# Nanobody swaps against a bacterial bAvd-like protein

The target is a bacterial bAvd-like domain-containing protein.

Target sequence: MKYPKIERYSLGQMTQAKILELVECVLTASSTPERSRVEILFRASALLDLVKLQIRLGYEVQALNEKYYLTLQTKLQEIGKMLGGWIKTTTKGAR

Starting nanobody, numbered sequentially along the chain: DVQLVESGGGLVQPGGSLRLSCAASESVPPWLLAAWYRQGPGEQRELVAVIKLTGKALYADSVKGRFTISRDNAKNMVYLLMSNLRPEDTAVYYCNRLSKGPWGQGTQVTVSS

Structure prediction before any mutation:
């Protein structure tokens, strides 16, 4: 069953907004002293979890086809690995 | 803004255990992020542990292996289980949405002989 076009558009706008928040967190972390950086990075990680869910909802409501869905989830997983590594080095360096 | 209320603090001997609780003052959906902080006498507030809605957690090195952060999303509660307590764990403990929103009054934990 397809959702109405306006509801699919609203989900897309919400997803874009959270992606922008994620980008802002990553950029802020780059300019934050290492001792204070972990909180912002963990927030970015939580935003990434939300984006992954929103992308899955987009697929389930037929706003994304399977190829685009799998491509986006793969890229989101790569970002997760980067954030995980960055959090690890940041907590180690803060010692 | 949602108020957070800490409880479960008290006086305990070294090596003892306590479980702290964090509740929202009103009915709200489970938080994306929840964290425990602590502040000892004359010290700055420091992050102790943080947990995502998914249950993944991060700990300060000083408490790793002794403290466990957890959450009960059905009750909208966040907990900190503190084990093998040491005098240096003495502090006022606060919960927060990772430095977002106002701080509560906290709950005092005192580890003393």
């Amino acid at each position: 069953m397809k959702y109405p076009k306006i509801e699919r558009y609203s989900l897309g706008q919400m997803t874009q907004a959270k992606i922008l928040e994620l980008v802002e967190c990553v950029l802020t972390a780059s300019s934050t002293p290492e001792r204070s950086r972990v909180e912002i990075l963990f927030r970015a990680s939580a935003l990434l979890d939300l984006v992954k869910l929103q992308i899955r909802l987009g697929y389930e409501v037929q706003a994304l086809n399977e190829k685009y869905y799998l491509t986006l989830q793969t890229k989101l997983q790569e970002i997760g690995k980067m954030l995980g590594g960055w959090i690890k080095t940041t907590t180690k360096g803060a010692r | 803004d949602v108020q957070l209320v800490e409880s479960g603090g008290g006086l305990v001997q070294p090596g003892g255990s306590l479980r702290l609780s964090c509740a929202a003052s009103e009915s709200v959906p489970p938080w994306l992020l929840a964290a425990w902080y602590r502040q000892g006498p004359g010290e700055q507030r420091e992050l102790v542990a943080v947990i995502k809605l998914t249950g993944k957690a991060l700990y300060a090195d000083s408490v790793k292996g002794r403290f466990t952060i957890s959450r009960d999303n059905a009750k909208n509660m966040v907990y900190l289980l503190m084990s093998n307590l040491r005098p240096e764990d003495t502090a006022v403990y606060y919960c927060n949405r990772l430095s977002k929103g106002p701080w509560g009054q906290g709950t005092q934990v005192t580890v003393s002989s």

All structures and effects here are computed predictions of the binding interface, not measurements.

## CDR2 and its neighboring loops

Suppose the nanobody carried L53->F/L58->Y. Would it bind more poorly? No, it is predicted to bind far better, and becomes the current lead. In CDR2, L53 made no lasting contact, whereas F53 lies against the target's D49 and L50. Y58 keeps leucine's contacts with target F42 and I87 but loses T91. Binder T54 also reaches D49, and binder L32 meets target L47. The broader ring at 53 plausibly covers more helix surface, though the two swaps share the credit.

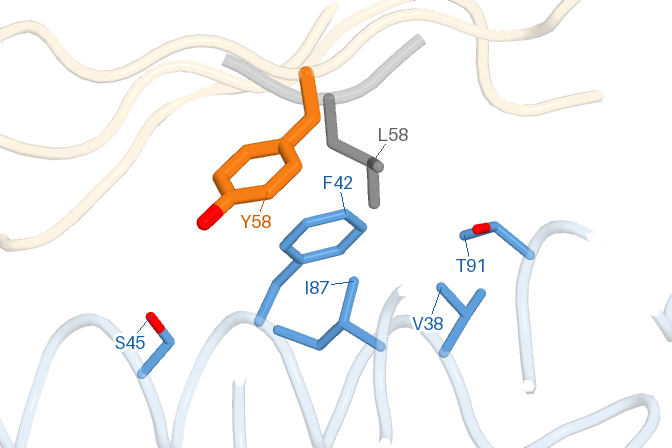
L58->Y near target F42, I87 and T91, with the old side chain gray, the new one orange and target residues blue. Only one of the repeated predictions is pictured each time, with dashes for its possible hydrogen bonds; the text counts only contacts that most of the models share.

If only improvements are worth making, does L32->Y/F53->L/T54->I/L98->F qualify? It doesn't; predicted binding falls sharply. In CDR1, Y32 loses leucine's hold on target L47 and L50, and position 53 lets go of target D49 and L50. I54 still meets target D49, and F98 still meets E39. The nanobody shifts its pose, perhaps because two hydrophobic supports disappear together.

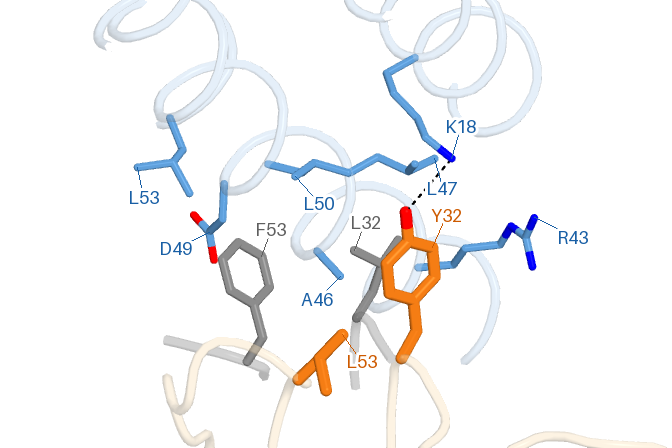
L32->Y and F53->L near target L47, D49 and L50.

Is K52->W harmful or helpful to the complex? Harmful, the prediction says. Tryptophan keeps lysine's contacts with target S45 and A46, including the S45 hydrogen bond, and adds F42. It cannot form lysine's salt bridge to target D49, but binder K56 takes that over. Binder L32 slips off target L47. These mixed changes don't clearly explain the decline.

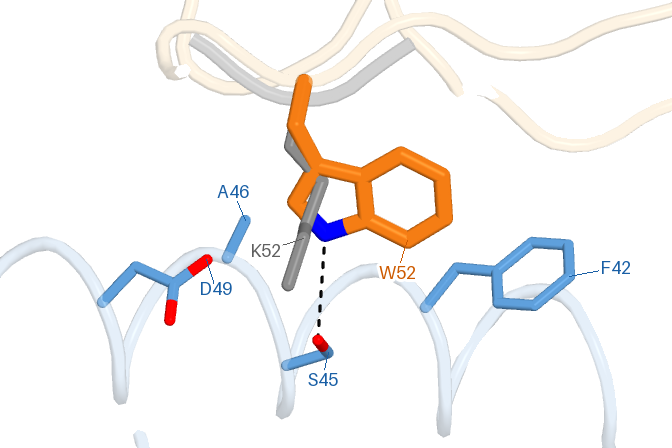
K52->W among target F42, S45, A46 and D49.

What does K52->W/S99->P do to binding strength? Predicted strength drops steeply, and no reliable pose emerges. K52 had bonded to target S45 and D49, while S99 in CDR3 had no regular partner. Proline restricts the backbone, but without a pose the cause stays uncertain.

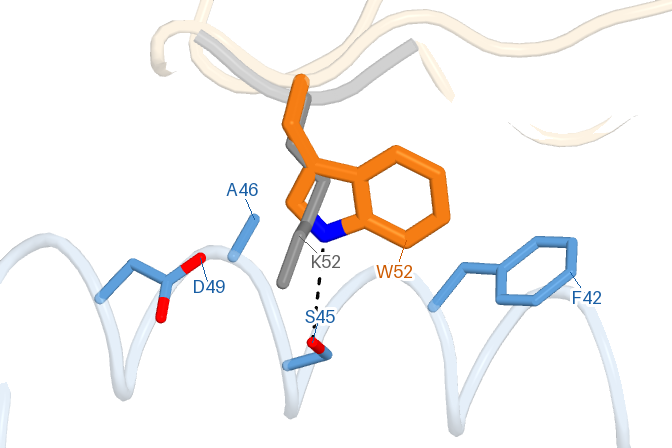
K52->W with target F42, S45, A46 and D49.

Would V28->I/L98->I make the current lead a poorer binder? No, it is expected to be about as good, and the lead stays. Position 28 in CDR1 stays clear of the target, and I98 rests on target E39 as leucine did. These conservative swaps change little, although binder L32 loses target L47.

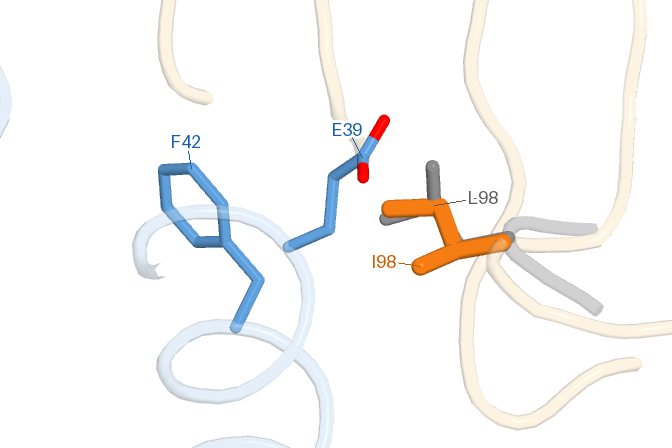
L98->I beside target E39 and F42.

Does P29->S/P30->G/K52->W/L98->I earn a place on a budget reserved for improvements? It does; predicted binding rises, and all four swaps enter the current lead. W52 lies across target F42, S45 and A46 and hydrogen-bonds to S45, while binder K56 takes over the D49 salt bridge. I98 touches target F42 as well as E39. Binder Y37 gains target E39, and Y58 regains T91.

Positions 29 and 30 make no lasting contact before or after. Since K52->W alone was unfavorable, removing two rigid prolines may let CDR1 adjust to the tryptophan, but no design isolates that effect.

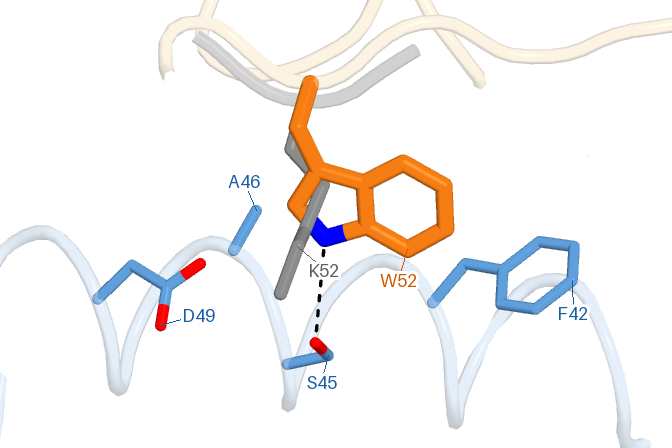
K52->W alongside target F42, S45, A46 and D49.

## The helix face from target F42 to L50

Does L33->D/W52->L help or harm the complex? It is predicted to do severe harm, leaving no dependable pose. Binder L33 and W52 both covered target F42 and A46. Aspartate would put a charge on that nonpolar patch, and leucine lacks tryptophan's breadth and hydrogen-bond donor. Either could be responsible.

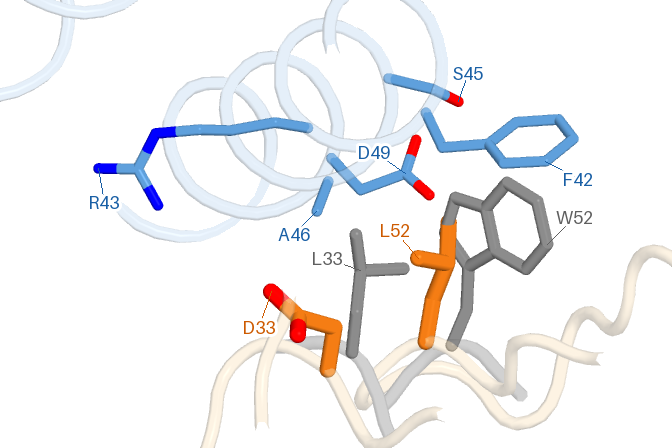
L33->D and W52->L near target F42, S45 and A46.

How does W52->F affect binding strength? Computed strength decreases. Phenylalanine touches the same target residues, F42, S45 and A46, but loses the hydrogen bond to S45. That suggests tryptophan's ring NH matters alongside its size.

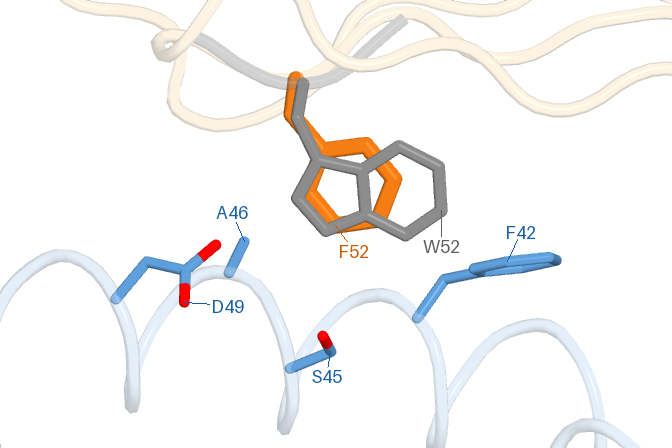
W52->F against target F42, S45 and A46.

Suppose W52->F/K56->R were present. Would binding suffer? Yes, the model expects a poorer binder. F52 again lacks the bond to target S45. R56 preserves lysine's salt bridge to target D49 and bonds to S45 itself, but that apparently does not make up for losing tryptophan.

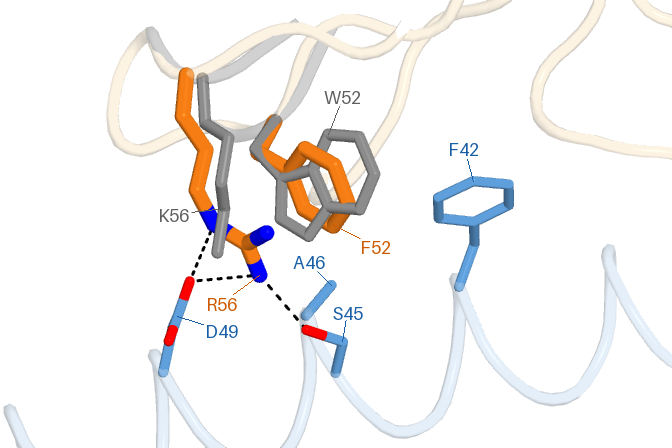
W52->F and K56->R near target S45 and D49.

With room only for better binders, does F53->L make the cut? It doesn't; predicted binding goes down. Leucine fails to hold target D49 and L50 as phenylalanine did. This lone reversal shows that F53 contributes in its own right, probably through its longer reach and flat face.

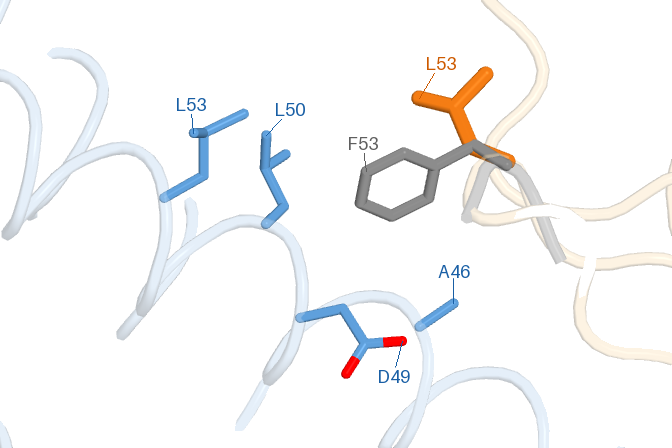
F53->L near target D49 and L50.

## CDR3 and the CDR2 contacts

Is S99->P harmful or helpful on the current lead? Helpful in the prediction, and it is carried forward. Serine had no regular partner and proline only grazes target R43, but neighboring binder K100 gains a salt bridge to target E39. Proline may hold CDR3 in a shape that aims this lysine at the acid. The earlier design pairing P99 with W52 lost its pose, so the benefit seems to depend on the surrounding residues at 29, 30 or 98.

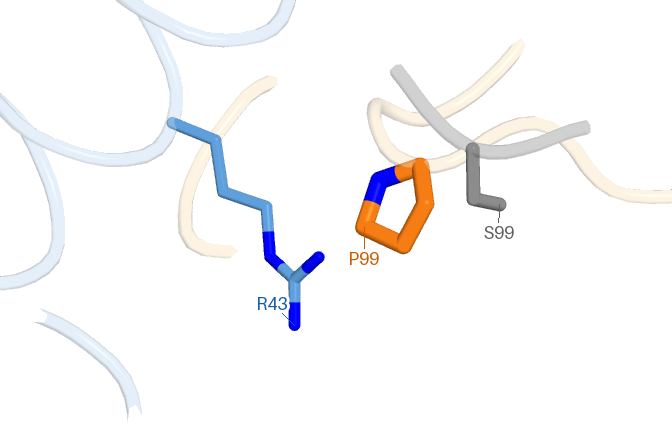
S99->P beside target R43.

What is the impact of T54->A on binding strength? Modelled strength decreases. Threonine sat against target D49, and alanine loses that contact, presumably because a single methyl group is too short.

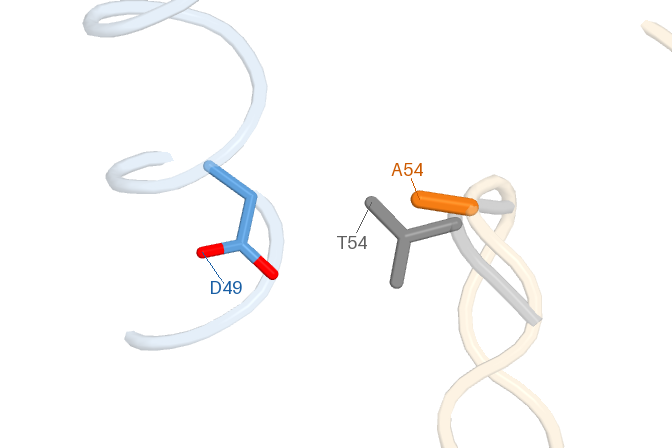
T54->A beside target D49.

With P99 in place, would W52->F give a poorer binder? Yes, it is predicted to be poorer here too. The ring still covers target F42, S45 and A46, but both position 52 and K56 lose their hydrogen bonds to S45. A new contact between binder F53 and target A46 seems too little to compensate.

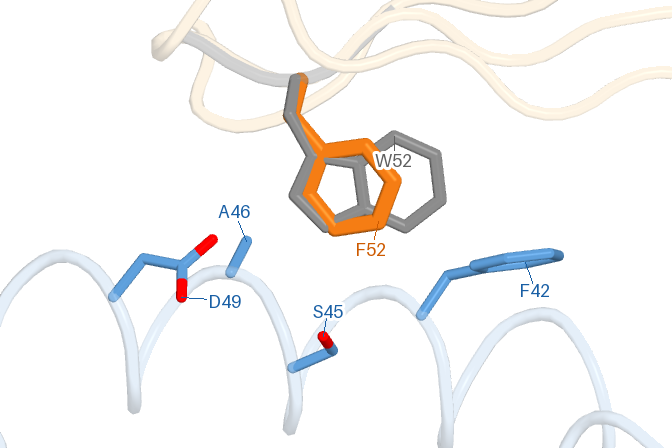
W52->F amid target F42, S45, A46 and D49.

If a design must improve binding to be kept, does L33->N/K56->T/Y58->F/P99->L qualify? It doesn't; predicted binding falls heavily, with no trustworthy pose. L33 had covered target F42, R43 and A46, K56 had bonded to S45 and D49, and Y58 had touched F42 and T91. The swaps make position 33 polar and remove a positive charge, a hydroxyl and the proline's constraint, so blame cannot be assigned to any one.

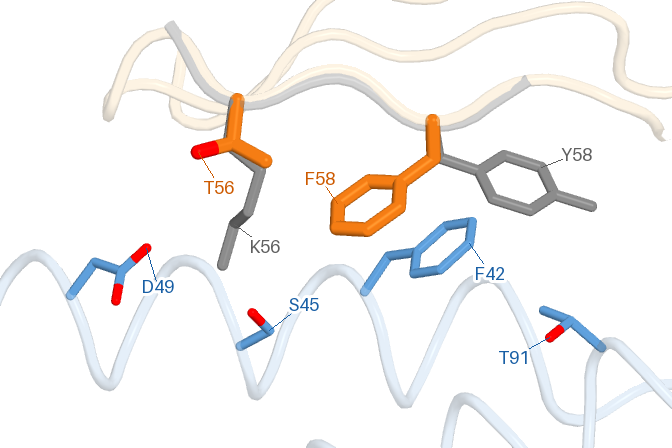
Y58->F and K56->T, overlaid on the current lead's pose, near target F42, S45, D49 and T91.

Is K56->F/Y58->R/I98->M/P99->V helpful or harmful? Very harmful, by the computation. F56 cannot make lysine's bonds to target S45 and D49. R58 keeps target F42 but loses T91, while M98 keeps E39 and adds F42. V99 brushes target R43 as proline did, yet binder K100 loses its bridge to E39. Losing two salt bridges likely outweighs the extra packing.

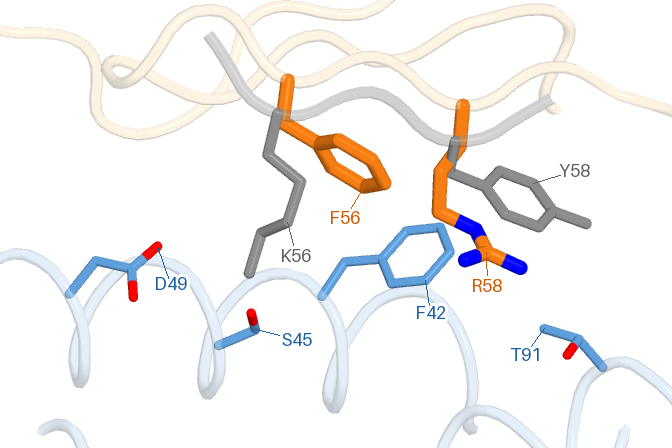
Y58->R and K56->F near target F42, S45, D49 and T91.

## CDR2 along the target helix

How does binding strength respond to V50->I/K56->R? It is predicted to drop greatly. Binder I50 touches target F42 as valine did, but R56 makes neither of lysine's bonds to target S45 and D49, and binder T54 loses D49. Arginine made both bonds in an earlier design, so it can fit there. The larger I50 may nudge CDR2 out of place, though it was not tried alone.

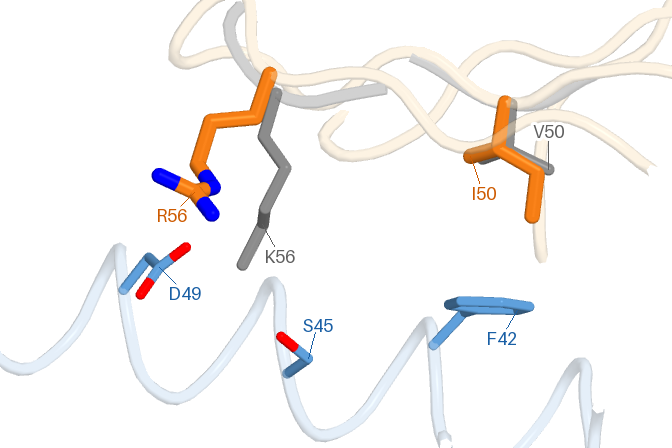
V50->I and K56->R near target F42, S45 and D49.

Suppose F53->I were present. Would the nanobody bind more poorly? Yes, far more poorly in the prediction. Isoleucine loses the ring's contacts with target D49 and L50, and binder T54 also comes away from D49. Like leucine, it seems to lack the reach, and its branching near the backbone may also disturb the loop.

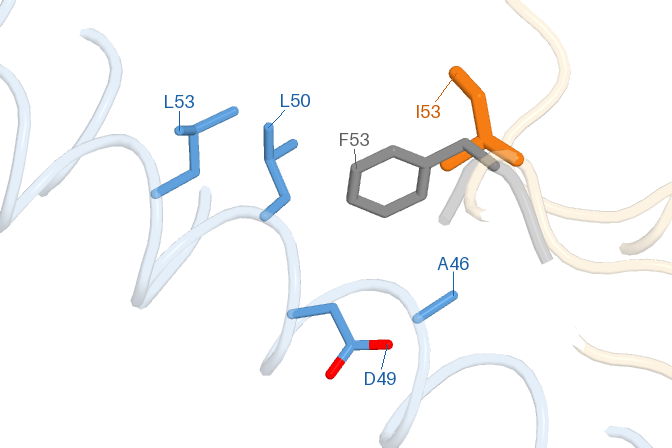
F53->I near target A46, D49 and L50.

## What the target wants from a binder

The best design carries P29->S/P30->G/K52->W/L53->F/L58->Y/L98->I/S99->P. It has a confidently modelled interface and is predicted to bind far better than the start.

Its sequence: DVQLVESGGGLVQPGGSLRLSCAASESVSGWLLAAWYRQGPGEQRELVAVIWFTGKAYYADSVKGRFTISRDNAKNMVYLLMSNLRPEDTAVYYCNRIPKGPWGQGTQVTVSS

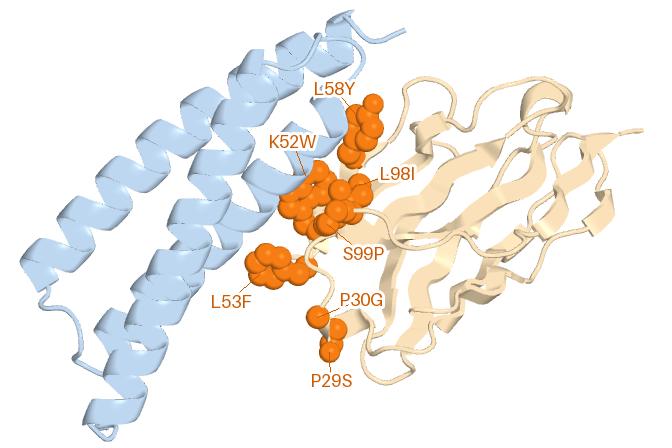
The whole complex, with the target pale blue, the nanobody pale orange and side chains that differ from the start as orange spheres.

The predictions favor hydrophobic cover over the target's helical face. Binder L33, L47, V50, W52 and Y58 surround target F42, while binder L32 meets target L47 and L50. Single swaps give the clearest support to three CDR2 residues: tryptophan over phenylalanine at 52 for its bond to target S45, phenylalanine over leucine or isoleucine at 53, and threonine over alanine at 54.

They also favor positive charges facing the target's acids, with K56 at D49 and K100 at E39, the latter apparently positioned by P99. Binder Y37 and I98 add contacts to E39. W52 and P99 improved designs only when S29, G30 and I98 were present, so these are best kept together.

The predictions argue against shrinking positions 52 to 54. Polar residues at 33, uncharged residues at 56 and bulkier ones at 32 or 50 also look risky, though each was tried only alongside other swaps.